# Side-chain swaps in a minibinder against a Clostridium DUF3888 protein

The target is a DUF3888 domain-containing protein from Clostridium, possibly a single domain of it: MLDENIQDGLHSYYKKFVQYDLFDIKVLKAIRPAGYRTFGFLLKLQVRPFVGAHNTIGIDNITFEISPSGVIMKNFEHLKSFELPPYLR

The starting design is a 78-residue minibinder: QRRRISYEKFVEKFSHDLPDFPRSEDGREFLEKFRELVQEGADSVDEDEVIILAISFVSSPEIAAELLEVILEVANEQ

Predicted starting complex, target first:
Amino acid sequence: MLDENIQDGLHSYYKKFVQYDLFDIKVLKAIRPAGYRTFGFLLKLQVRPFVGAHNTIGIDNITFEISPSGVIMKNFEHLKSFELPPYLR
Amino acid sequence: QRRRISYEKFVEKFSHDLPDFPRSEDGREFLEKFRELVQEGADSVDEDEVIILAISFVSSPEIAAELLEVILEVANEQ
């Protein structure tokens, strides 16, 4: 379920298909928001998308809310861009 | 994240809090993958890796949210 949500966020920003490594993701925050017991977790993840053979193009933080009703992207924060080699432009 | 999740403690808490999940196909598969994350000679896994496993591998957001709760409870008790 996570892959679809990460891909949607990345595609919305980069306007193309990009790749990422599942085990290169860092969990910056994993908390249960105060208040209602029936609602869900906030997950803040740091991903490092790449194209081709591990040509990293960015560092992005994506915040999801995960609850019994579904997964909602709450925030997308682009932190850094890396220039692609000329042959991938 | 420096916290580690004991497989035995997770299974114990998980079985108490989510008694039906271990009998399900998703539950059995999740536990198998969790055990595969345990390094040779170890009995625990990094909290981040278990969190990623729970939200990547489980198809139901409802179950994923419950697994995340169990993971955090185990981490807080250790």

The site is largely hydrophobic. Binder helix 3 lies against target Leu2, Leu22, Ile25, Val27 and Leu43. Helix 4 covers target Met1, Phe41, Pro68, Gly70 and Val71, and reaches the charged loop residue Arg32. All structures and effects on binding described here are computed predictions, not measurements. Each variant is compared with the current lead, the best design up to that point.

## Helix 4 and the arginine loop

The first variant combines E29R and E69D, and the predicted effect is positive. Binder position 29, in helix 2, makes no lasting target contact before or after. At position 69, glutamate forms a salt bridge with target Arg32, whereas the shorter aspartate pairs with Arg37 as well. Binder Ile55 also gains a backbone hydrogen bond to target Met1. The contacts point to Asp69, though this variant cannot separate the swaps. Both carry forward.

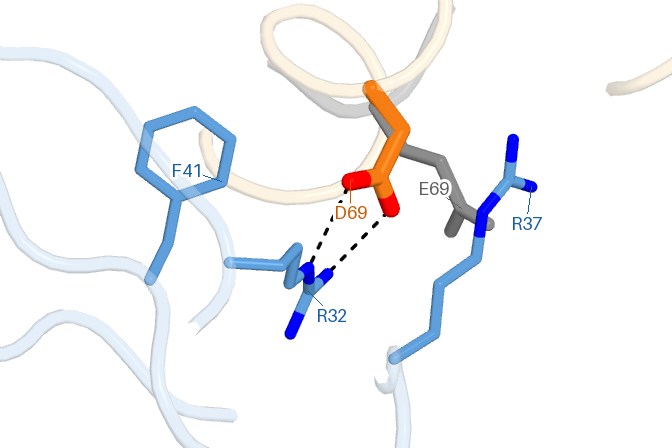
E69D beside target Arg32, Arg37 and Phe41, with the old side chain gray, the new one orange and target residues blue. Only one of the repeated predictions is pictured each time, with dashes for its possible hydrogen bonds; the discussion ignores those that don't recur across predictions.

D69E restores the glutamate while keeping binder Arg29, with a negative predicted effect. Glu69 holds target Arg32 and rests against Phe41, but loses Arg37. Since the charge is unchanged, side-chain length probably decides whether the carboxylate can serve both arginines. Asp69 stays.

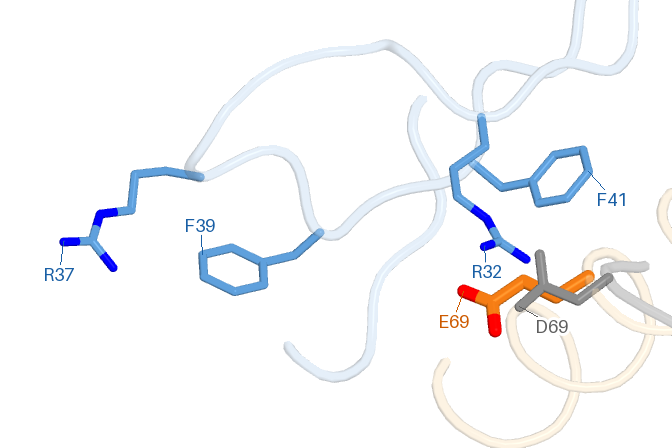
D69E with target Arg32, Arg37, Phe39 and Phe41.

## Along the faces of helices 3 and 4

For I51A with I52N, the predicted effect is strongly negative. In the current lead, both helix 3 isoleucines meet target Val27, and Ile52 also covers Leu22 and Ile25. The variant cannot be placed reliably on the target. Shrinking one side chain and making its neighbor polar plausibly removes too much hydrophobic surface, and neither swap is kept.

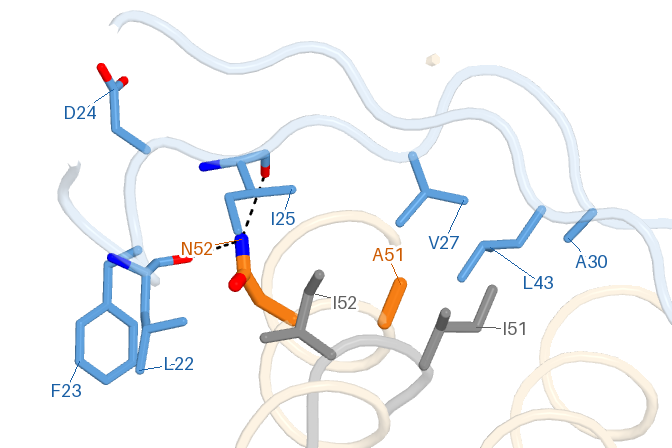
I51A and I52N near target Leu22, Ile25, Val27 and their neighbors.

Pairing P61M with L72F in helix 4 has a strongly negative predicted effect. Met61 keeps target Val71 but exchanges Met1 and Gly70 for Ile66, while Phe72 adds target Ala30 to its Phe41 contact. Binder Ala65 gains target Phe41, yet Ile55 and Ala64 lose their links to target Met1, and Glu62 leaves target Pro68. The larger side chains may shift how the helix sits. The pair is dropped.

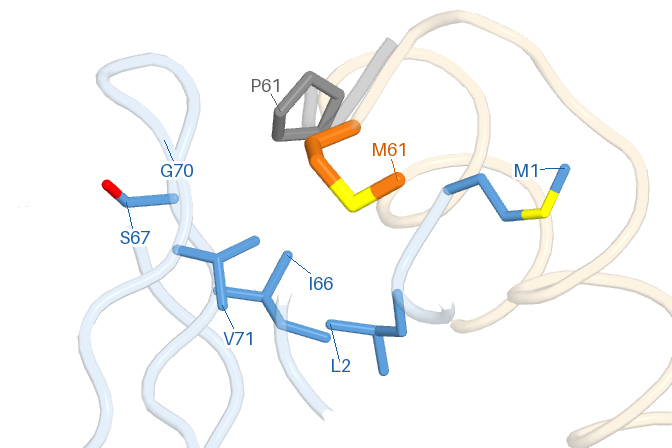
P61M among target Met1, Ile66, Gly70 and Val71.

Next come D69S and L72M, whose joint predicted effect is negative. Met72 lies against target Phe41 as leucine does. Ser69 hydrogen-bonds to target Arg32, but a neutral hydroxyl cannot replace the salt bridges, and binder Ile55 loses its bond to target Met1. The missing charge is the likelier cause, although the swaps are not tested apart.

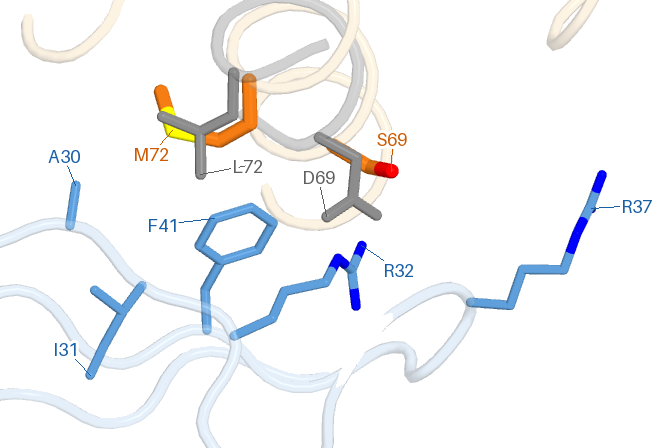
D69S and L72M with target Ala30, Arg32, Arg37 and Phe41.

The predicted effect of A65Q, also in helix 4, is negative. Alanine only grazes target Arg32, Phe41 and Ile66. Glutamine hydrogen-bonds to Arg32 and meets Ile66 and Ser67, while binder Pro61 loses target Val71. Making room for the longer side chain may cost more than its new contacts return, so Ala65 remains.

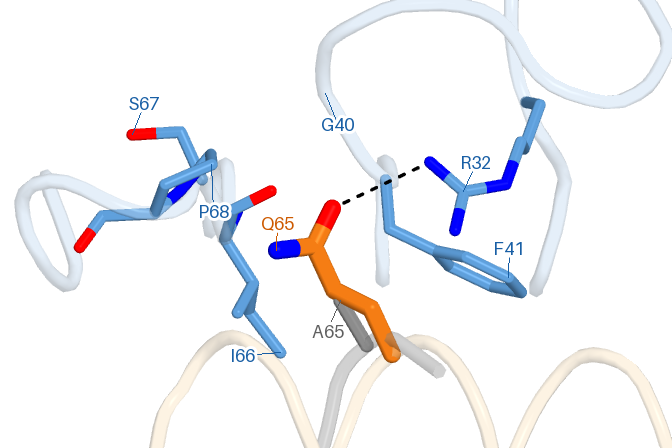
A65Q near target Arg32, Phe41, Ile66 and Ser67.

S56E and L68R together give a strongly negative predicted effect. In the current lead, Ser56 in helix 3 touches target Leu22 and bonds through its backbone to Met1, while Leu68 in helix 4 sits against target Phe41. The variant has no dependable bound arrangement. Burying charges against nonpolar surface is a likely problem, though either swap could be responsible.

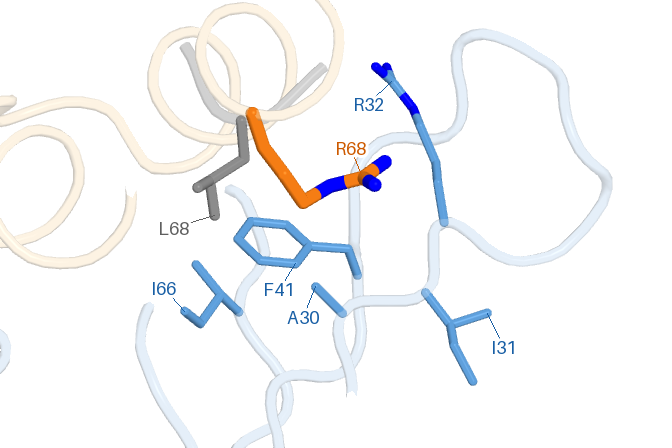
L68R with target Ala30, Arg32, Phe41 and Ile66.

Tried alone, P61M has a negative predicted effect. Methionine keeps target Met1 and Val71 and trades Gly70 for Ile66. Binder Ser56, Glu62 and Ala64 lose their contacts with target Leu22, Pro68 and Met1, respectively. Proline's compact, rigid ring may help seat the start of helix 4. The setback is smaller than with L72F included, suggesting that Phe72 adds a cost in that pair.

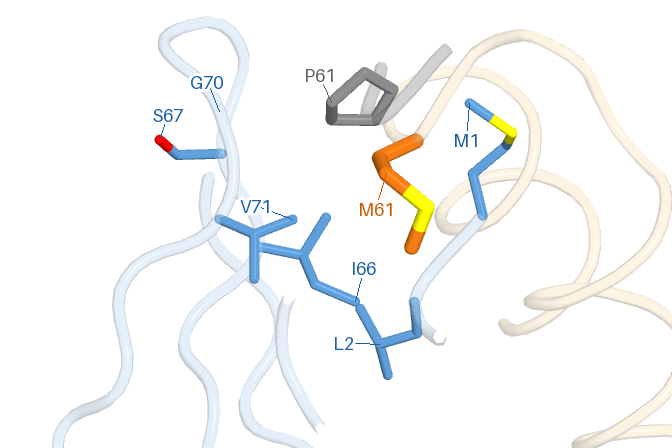
P61M beside target Met1, Leu2, Ile66, Gly70 and Val71.

With I51F in helix 3, the predicted effect is strongly negative. The aromatic ring retains target Val27 and reaches Ala30, but binder Asp69, on the other helix, loses its salt bridge and packing with target Arg37. Extra bulk here seems to disturb the fit farther along the interface. The current lead keeps Ile51.

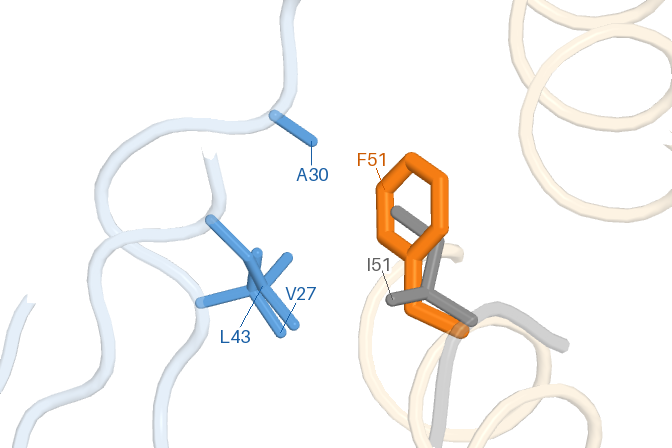
I51F with target Val27, Ala30 and Leu43.

A64F puts the same ring on helix 4, and its predicted effect is negative. Alanine touches target Met1, whereas phenylalanine extends to Leu2, Leu43 and Ile66 too. However, the backbone hydrogen bonds from binder Ile55 to target Leu2 and from binder Ser56 to target Met1 disappear, as does Ser56's contact with target Leu22. The ring probably crowds the target's N-terminus away from helix 3.

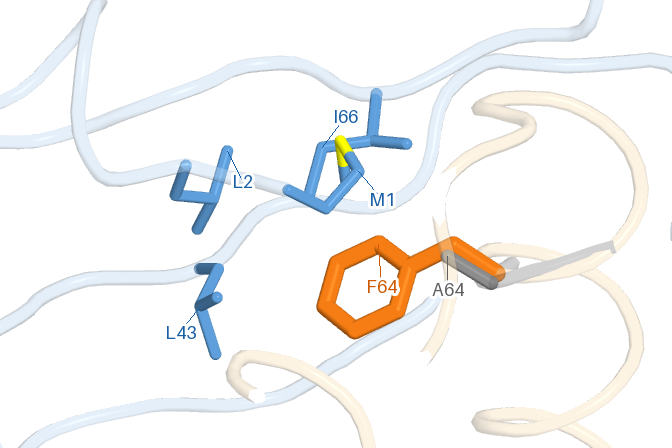
A64F among target Met1, Leu2, Leu43 and Ile66.

## The rim and the binder's N-terminus

For E62G, the predicted effect is neutral. Glutamate, early in helix 4, leans on target Pro68, while glycine only brushes Ser67 and Pro68. This side chain apparently contributes little. With no clear gain, the current lead retains Glu62.

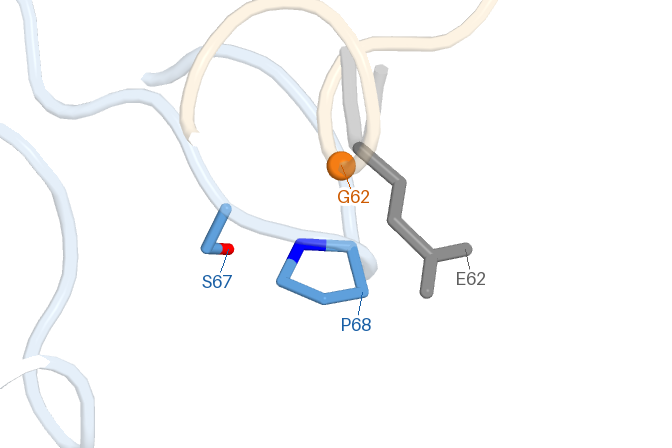
E62G next to target Ser67 and Pro68.

Q1S changes the binder's N-terminal loop, with a positive predicted effect. Glutamine has no persistent contact, and serine merely skims target Val27, so these contacts do not explain the gain. Ser1 joins the current lead.

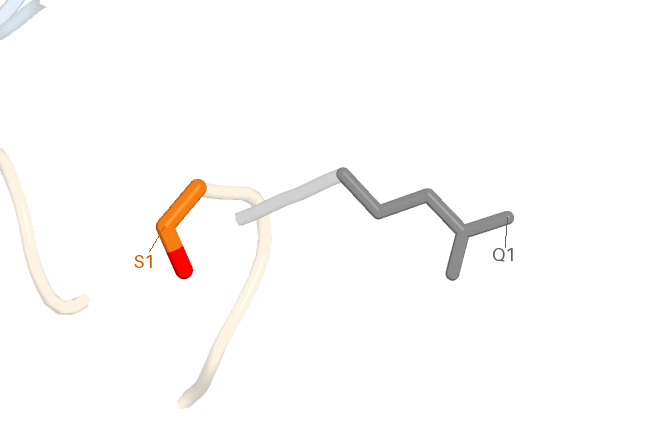
Q1S with the old binder laid onto the new pose and no target residue close enough to draw.

At the same position, the predicted effect of S1I is negative. Isoleucine gives up the faint contact with target Val27, and binder Asp48 loses a hydrogen bond to that residue's backbone. Position 1 may act indirectly, with a small side chain suiting it better than glutamine or isoleucine. Ser1 stays.

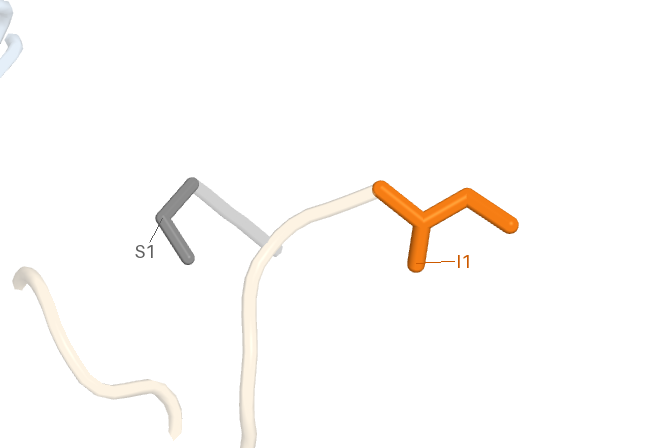
S1I with the old binder superimposed on the new pose and no target residue within drawing distance.

## The start of helix 4 and the middle of helix 3

P61N produces a strongly negative predicted effect. Asparagine keeps target Met1 and Gly70 but exchanges Val71 for Ile66, and binder Glu62 loses target Pro68. Like methionine, it lacks proline's rigidity. It also brings a polar amide to a nonpolar patch, which may explain why it fares worse than P61M alone.

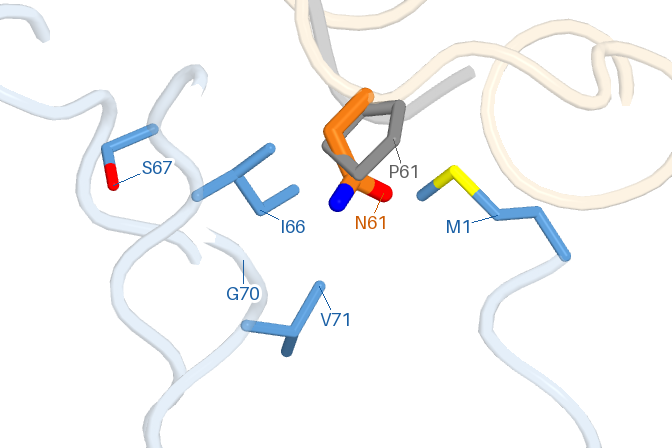
P61N with target Met1, Ile66, Gly70 and Val71.

In helix 3, I52K has a positive predicted effect. Isoleucine makes nonpolar contacts with target Leu22, Phe23, Ile25 and Val27. Lysine still lies along Leu22 and Ile25, and it hydrogen-bonds to the backbone of Leu22, Phe23 and Ile25. Its hydrocarbon stem can preserve packing while its ammonium tip reaches carbonyl oxygens, a combination the shorter asparagine tried earlier probably cannot offer. This appears to outweigh losing binder Asp48's hydrogen bond to target Val27 and the contacts of binder Ser56 and Pro61 with target Leu22 and Met1, respectively. Lys52 carries forward.

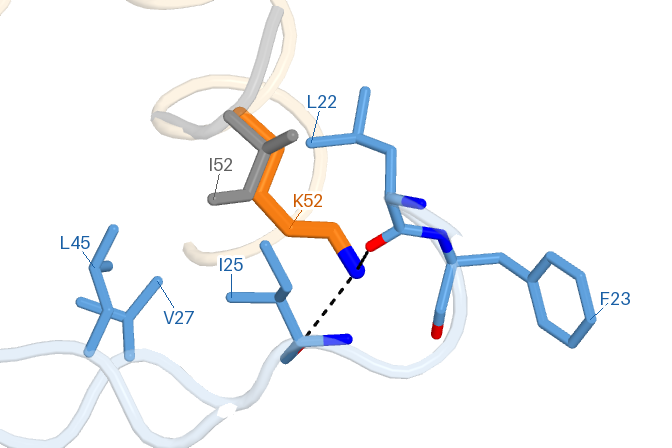
I52K beside target Leu22, Phe23, Ile25, Val27 and Leu45.

When D17R is combined with K52I, the predicted effect is negative. Binder position 17, in helix 1, goes from having no stable contact to placing a positive charge near target Arg37, where repulsion is plausible. Ile52 recovers its nonpolar contacts but cannot make lysine's hydrogen bonds. Binder Glu49 gains target Phe23, and Pro61 and Ala64 gain target Met1, though Pro61 loses target Val71. The preceding variant suggests that removing lysine is costly, while Arg17's share remains uncertain. Neither swap is kept.

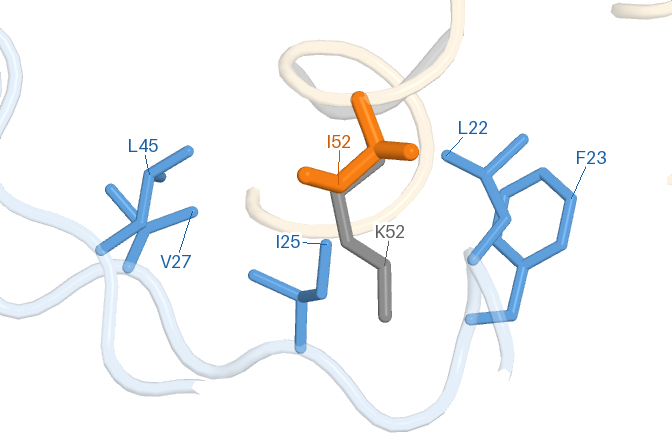
K52I beside target Leu22, Phe23, Ile25, Val27 and Leu45.

## The whole interface

The best design carries Q1S, E29R, I52K and E69D. Their combined predicted effect relative to the start is strongly positive, and the interface is modelled with confidence.

Its sequence is: SRRRISYEKFVEKFSHDLPDFPRSEDGRRFLEKFRELVQEGADSVDEDEVIKLAISFVSSPEIAAELLDVILEVANEQ

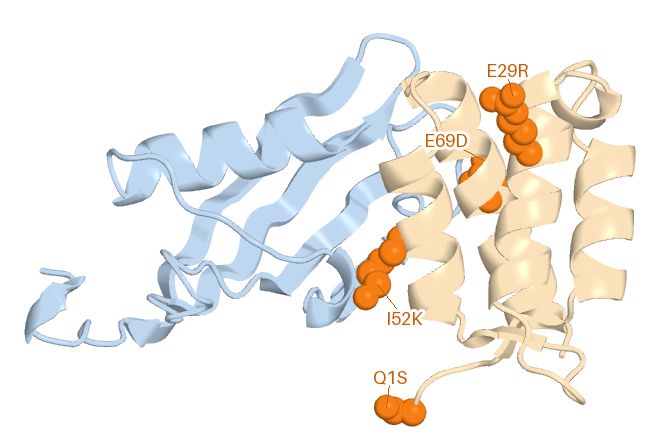
The final complex, with the target pale blue, the binder pale orange and side chains that differ from the start as orange spheres.

On helix 3, the predictions favor a medium-sized aliphatic side chain at position 51 against target Val27, and lysine at 52 to reach the backbone of target Leu22, Phe23 and Ile25. Binder Ile55 covers target Leu2 and Leu43 and, with Ser56, holds the target's N-terminus through backbone hydrogen bonds.

On helix 4, they favor proline at 61 against target Gly70 and Val71, small residues at 64 and 65, and leucines at 68 and 72 over target Phe41. A short acidic side chain at 69 pairs with target Arg32 and Arg37, and binder Glu73 also engages Arg37. At the rim, binder position 62 tolerates glycine, and serine is preferred at position 1 for unclear reasons.

The predictions argue against extra bulk at binder positions 51, 64 and 65, even when it adds contacts, and against replacing Pro61. Less certainly, because the evidence comes from paired swaps, they disfavor stripping hydrophobic surface from 51 and 52, charging 56 and 68, neutralizing 69, or placing a positive charge near target Arg37.